Fitting a nanobody to a phage tail assembly protein

A largely helical surface that mixes greasy side chains with polar ones poses a chemical problem: a binder has to cover the former without stranding the latter away from water and hydrogen-bond partners. Our target, a phage tail assembly protein from Nitrobacteraceae (possibly just one domain), presents such a surface to a nanobody.

Target sequence: MTGPVMEVQLTQPVNIDGVAYDKLAVASLDAIARFNTAGPERVLLSMSRVFGVPRRVIRHLTNEDTQRAGDLIVQFLNDAARASRQFEI

Starting nanobody: QVQLVESGGGLAKPGGSLRLSCVATGTIGLVLGSGWYRQAPGKDRELVAEINIFSRTNYADSVKGRFTISRDDAKNAVYLQMSDLKSEDTAVYYCNIPGLYRDDYEVTHYSYWGQGTRVTVSS

Predicted structure:
Amino acid sequence: MTGPVMEVQLTQPVNIDGVAYDKLAVASLDAIARFNTAGPERVLLSMSRVFGVPRRVIRHLTNEDTQRAGDLIVQFLNDAARASRQFEI
Amino acid sequence: QVQLVESGGGLAKPGGSLRLSCVATGTIGLVLGSGWYRQAPGKDRELVAEINIFSRTNYADSVKGRFTISRDDAKNAVYLQMSDLKSEDTAVYYCNIPGLYRDDYEVTHYSYWGQGTRVTVSS
Repeated sequence: MTGPVMEVQLTQPVNIDGVAYDKLAVASLDAIARFNTAGPERVLLSMSRVFGVPRRVIRHLTNEDTQRAGDLIVQFLNDAARASRQFEI
Repeated sequence: QVQLVESGGGLAKPGGSLRLSCVATGTIGLVLGSGWYRQAPGKDRELVAEINIFSRTNYADSVKGRFTISRDDAKNAVYLQMSDLKSEDTAVYYCNIPGLYRDDYEVTHYSYWGQGTRVTVSS
């Protein structure tokens, strides 16, 4: 029995204002449901809300870690869509 | 479908310069970043330079100070300015563009690769 992955271990930790971030964990499923893909600023705000970290943390991710965070968000979005379809007549 | 076309490769002398271009065409969703990779004969493909959706850049140590990645969002293009070229820069260079595409049913994470452009640096 496996549930969805809830976090991404960063390959390149981010240090912002003396705080080290070595992983991103989903802090808000509502923010995933409301994820806004309309350009870089909306993506930045959405990821910040999903993971509950300052925008500067999201802004400093590598491409690899950004993609891994994106994969996690996609997983939850698609799982929610499948669950909704299963409950419809 | 997205197609990537790399260009700008060729023959250069040591100390010379080349500018690689990668232009994406087709149905382009949200681009999460762009990168240039290279593969020399008999070696694994390695990251050369990358720029994420938020404009943060990262470079392989071997090219820092000599190469600059940039992008032009209006043209869906990414560039690699290569300066002070060395023989060890000889490789096929590949453009990679990861992103998200959303349709009515789901979100897909894509990663498109170009076919490569050859760079040869020789005396």

The structures and changes in binding described here are all computed, and none is measured. Numbering runs sequentially along each chain and follows no antibody scheme. Every swap is made in the nanobody, and each variant is compared with the running best.

1. Problem: Leu30, in CDR1, rests against the target's Thr37 and Val43. What does the shorter side chain of L30V do? Solution: The swap is predicted to be severely damaging. No reliable bound arrangement emerges, so lost reach is only a possible explanation. The starting design remains the running best.

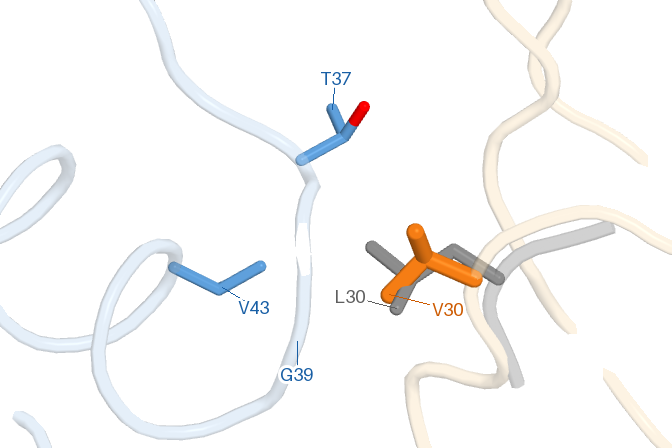
L30V near target Thr37, Gly39 and Val43, with the old side chain in gray, the new one in orange and target residues in blue. Each close-up shows one of several predicted models, with close polar atoms joined by dashes; the text goes by what most predictions agree on, which may be fewer bonds.

2. Problem: In CDR3, Pro98 touches target Gln67, while His109 lies against Gln67 and hydrogen-bonds to target Asp71. How do P98Y and H109N fare together? Solution: The pair outperforms in silico and becomes the running best. Tyr98 still contacts Gln67, and Asn109 keeps the Asp71 bond while now touching target Val74. The nanobody's Asn52 also gains a hydrogen bond to target Asn63. A better polar fit may be responsible, but neither swap can be credited alone.

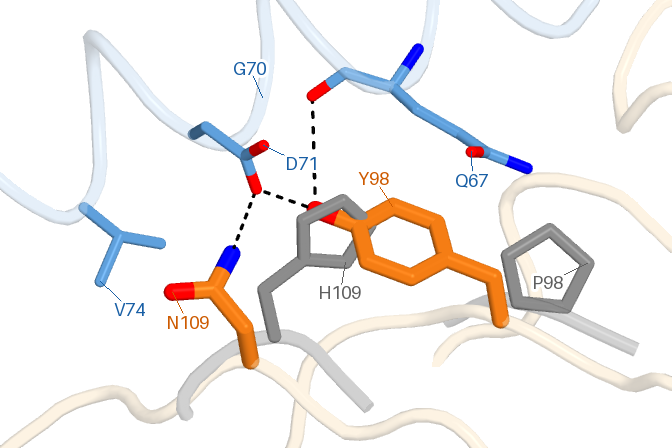
H109N and P98Y with target Gln67, Gly70, Asp71 and Val74.

3. Problem: Leu30 contacts target Thr37 and Val43. Val107, in CDR3, covers target Val74 and Leu77, and its backbone hydrogen-bonds to target Asn78. What happens with L30V plus V107Y? Solution: The combination is predicted to be neutral and is not kept. Val30 reaches only Thr37, while Tyr107 preserves the contacts at its position. Valine at 30 is therefore not always ruinous, though either Tyr107 or the earlier CDR3 swaps could be compensating.

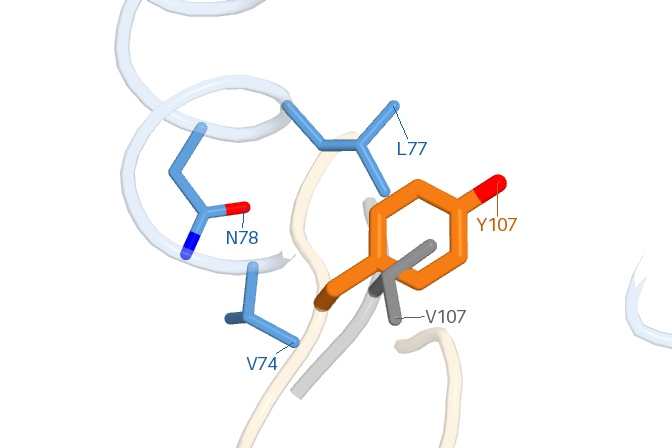
V107Y with target Val74, Leu77 and Asn78.

4. Problem: With Leu30 on target Thr37 and Val43, and Tyr98 on target Gln67, what comes of L30M and Y98E? Solution: This variant badly underperforms in silico and yields no trustworthy complex. Methionine is more flexible than leucine, and glutamate could bring negative charge near the target's Asp71, but the blame cannot be divided.

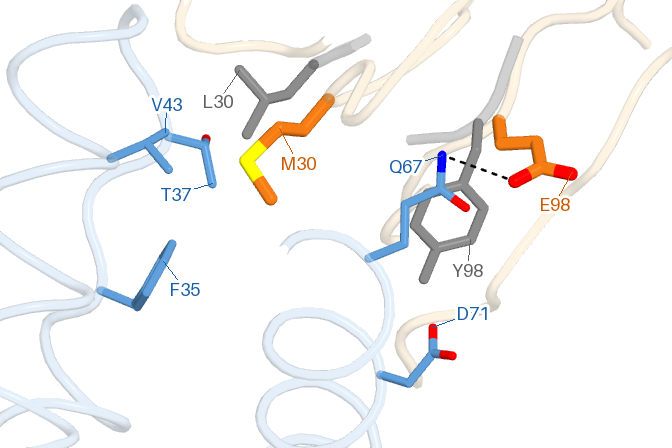
L30M and Y98E with target Phe35, Thr37, Val43, Gln67 and Asp71.

5. Problem: Leu30 offers target Thr37 and Val43 a purely hydrocarbon surface. How does the small, polar side chain of L30S compare? Solution: It is predicted to be strongly deleterious. Ser30 touches Thr37 and hydrogen-bonds to its backbone but leaves Val43, and the nanobody's Leu100 loses target Val74. The new bond apparently cannot repay the lost nonpolar contact.

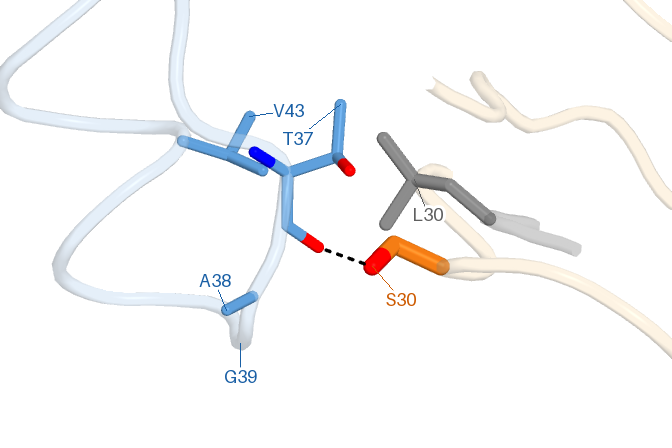
L30S with target Thr37, Ala38, Gly39 and Val43.

6. Problem: Asn109 hydrogen-bonds to target Asp71 and touches target Val74. What does the positive charge of N109R change? Solution: The swap is predicted to be tolerated, without a clear gain, so Asn109 stays. Arg109 forms a salt bridge with Asp71 and a hydrogen bond to target Gln67, but gives up Val74. The cost of desolvating and ordering arginine may offset its new interactions.

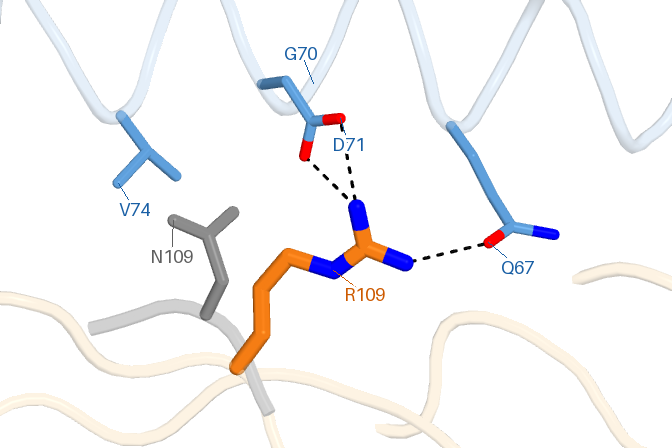
N109R with target Gln67, Gly70, Asp71 and Val74.

7. Problem: Glu50, in CDR2, sits against target Asn63. What if E50F puts an aromatic ring there? Solution: The variant underperforms in silico. Phe50 touches the same residue, so the contacts alone do not explain the drop. A nonpolar ring may simply be a poor neighbor for an amide.

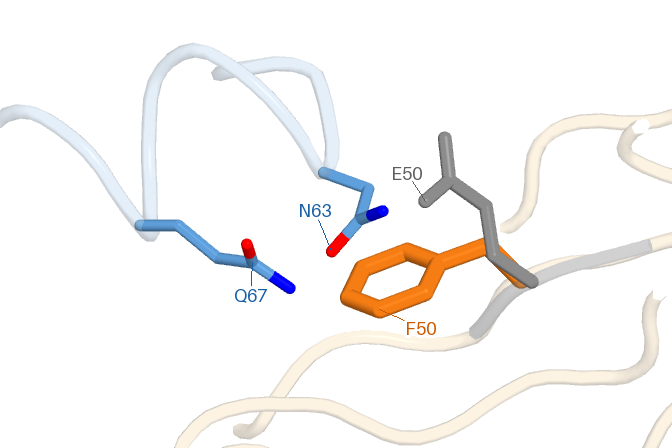
E50F with target Asn63 and Gln67.

8. Problem: Phe54, in CDR2, nestles among the target's Val43, Leu44, Met47, Ile58, Arg59 and Thr66. How does F54L fit this mostly hydrophobic patch? Solution: The swap is predicted to be damaging. Leu54 holds Leu44 and Arg59 and picks up target Pro40, but loses the rest. Its neighbors rearrange, with nanobody Asn52 trading Asn63 for the backbone of Arg59. Leucine probably fills the patch less well than a broad ring.

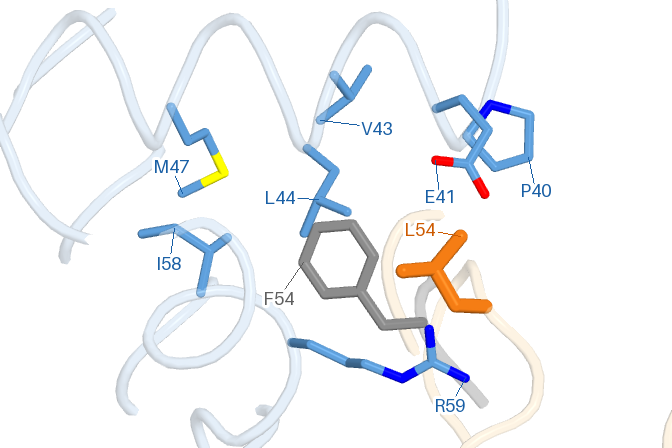
F54L with target Pro40, Glu41, Val43, Leu44, Met47, Ile58 and Arg59.

9. Problem: Leu30 leans on target Thr37 and Val43. What is the effect of L30R, which is long and charged? Solution: A heavily deleterious result is predicted, with no dependable docking arrangement. Placing a charge against this small, uncharged surface is plausibly costly.

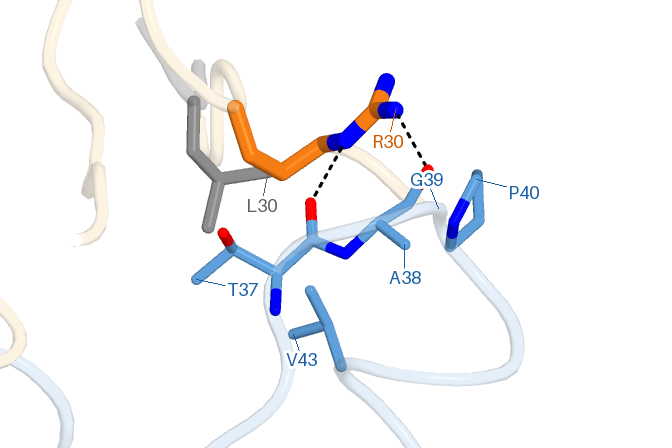
L30R with target Thr37, Ala38, Gly39, Pro40 and Val43.

10. Problem: Gly33, in CDR1, makes no persistent contact with the target. Does G33P matter? Solution: It underperforms by a wide margin in silico, and the complex cannot be modelled with confidence. Proline restricts the backbone and removes an amide hydrogen, so it may distort a loop that relies on glycine's freedom.

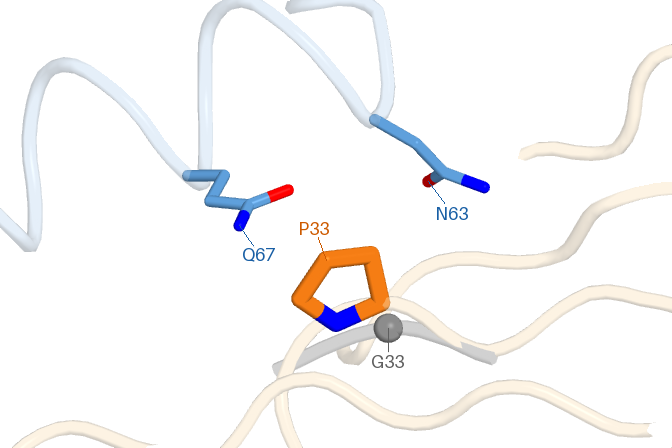
G33P with target Asn63 and Gln67.

11. Problem: Glu106, in CDR3, only grazes target Asn78. What follows from reversing its charge with E106R? Solution: The change is predicted to be neutral and is not adopted. Arg106 likewise just brushes Asn78, consistent with a position at the rim of the interface.

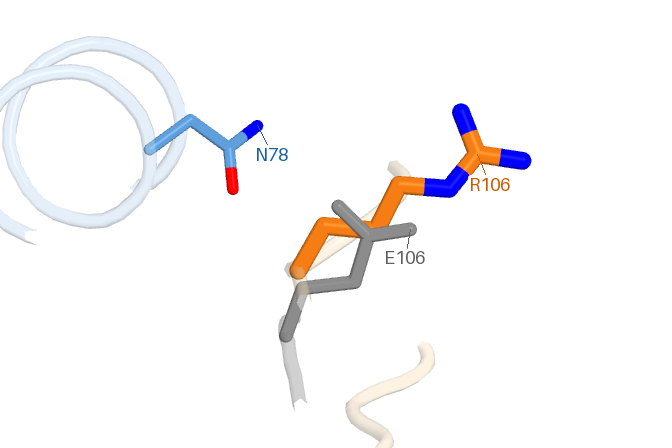
E106R with target Asn78.

12. Problem: Tyr98 lays its ring against target Gln67. How does the compact amide of Y98N serve? Solution: It is predicted to be tolerated but brings no advantage, so Tyr98 stays. Asn98 maintains the Gln67 contact, although nanobody Asn52 loses a hydrogen bond to target Asn63. An aromatic ring appears optional here.

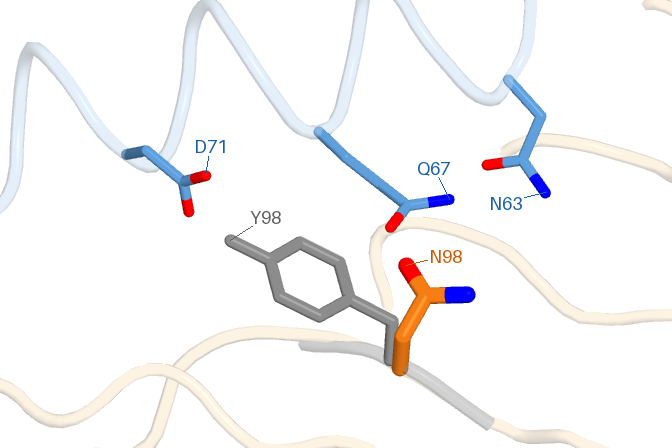
Y98N with target Asn63, Gln67 and Asp71.

13. Problem: Tyr98 meets target Gln67, and Val107 covers target Val74 and Leu77 with a backbone bond to target Asn78. What does enlarging both, through Y98W and V107I, do? Solution: The pair is predicted to be deleterious. Trp98 touches target Asn63 as well as Gln67, and Ile107 retains valine's contacts. Nothing in those contacts explains the loss or singles out either swap.

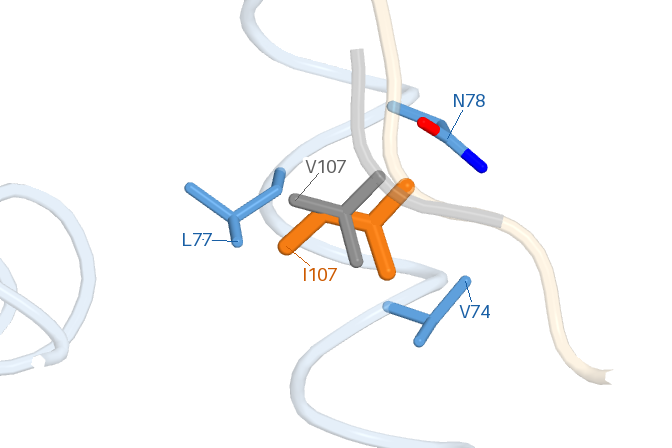
V107I with target Val74, Leu77 and Asn78.

14. Problem: In CDR2, Glu50 touches target Asn63, and Ile53 lies on target Pro40 and Val43. What does trimming both, with E50S and I53A, do? Solution: The variant underperforms in silico. Ser50 still meets Asn63, but Ala53 hardly reaches Pro40 and leaves Val43. CDR1 gains contacts, while nanobody Asn52 loses a bond to Asn63 and nanobody Leu100 loses target Val74. Reduced hydrophobic cover is a likely cause, though Ser50 may contribute.

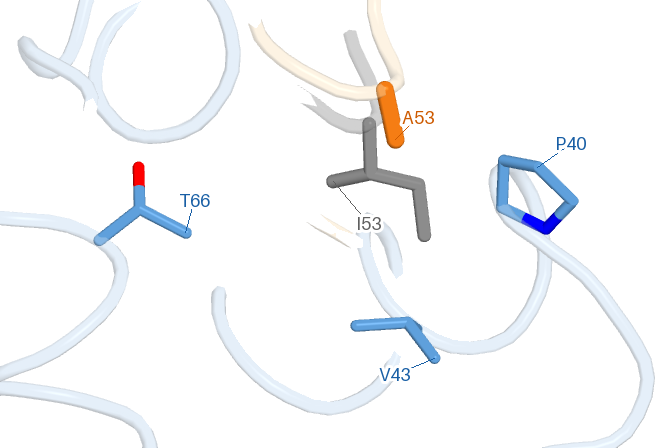
I53A with target Pro40, Val43 and Thr66.

15. Problem: Leu100, in CDR3, contacts target Val74. How does the larger ring of L100F sit there? Solution: The swap is predicted to be advantageous and joins the running best. Phe100 keeps Val74 and extends to target Thr37, while nanobody Tyr98 gains a hydrogen bond to the backbone of target Asn63. The ring seems to span a gap that leucine could not.

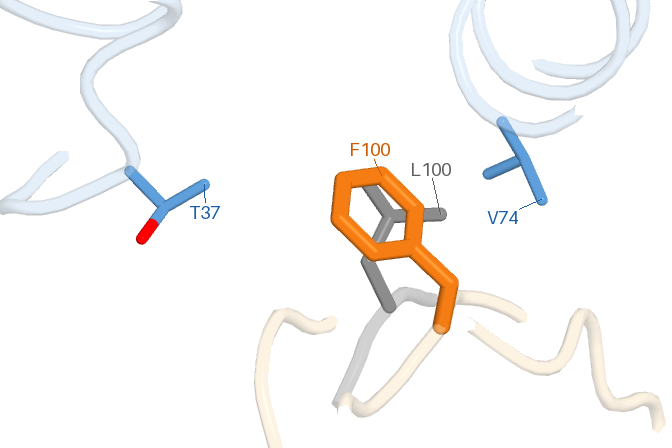
L100F with target Thr37 and Val74.

16. Problem: With Phe100 in place, Glu106 makes only glancing contact with target Asn78 and Arg82. What does E106R do in this setting? Solution: Here it is predicted to be beneficial and is carried forward. Arg106 merely skims Asn78, so new contacts do not account for the gain. Because the same swap was neutral earlier, the benefit may depend on context and deserves caution.

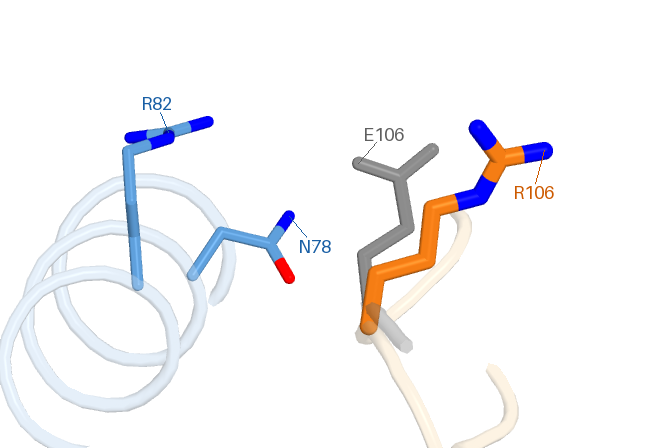
E106R with target Asn78 and Arg82.

The overall best design carries P98Y, L100F, E106R and H109N. It far outperforms the starting nanobody in silico, although its modelled interface is only moderately confident.

Final nanobody: QVQLVESGGGLAKPGGSLRLSCVATGTIGLVLGSGWYRQAPGKDRELVAEINIFSRTNYADSVKGRFTISRDDAKNAVYLQMSDLKSEDTAVYYCNIYGFYRDDYRVTNYSYWGQGTRVTVSS

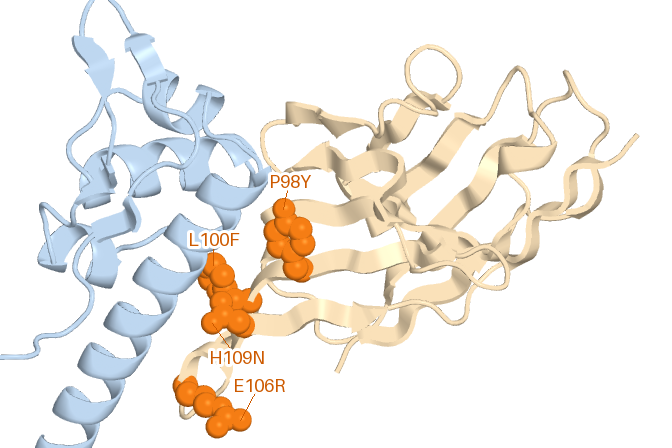
The whole final complex, with the target in pale blue, the nanobody in pale orange and side chains that differ from the start as orange spheres.

What does this target want? The predictions favor well-sized hydrophobic side chains on its nonpolar patches: nanobody Phe54 among target Val43, Leu44, Met47 and Ile58, nanobody Leu30 and Ile53 beside Val43, and nanobody Phe100 bridging target Thr37 and Val74. Position 107 covers target Val74 and Leu77 while its backbone bonds to Asn78, and valine suffices there.

On the polar surface, they favor keeping nanobody Asn52 and Glu50 beside target Asn63, and a hydrogen-bond donor at 109 for target Asp71, where asparagine and arginine do about equally well. Position 98 accepts tyrosine or asparagine against target Gln67, and arginine at 106 may help at the rim.

The predictions argue against polar or charged residues at 30, where even valine is risky, and against proline at 33, phenylalanine at 50 and trading the ring at 54 for leucine. An added hydrogen bond or salt bridge is not enough to expect tighter binding when nonpolar contact is given up for it.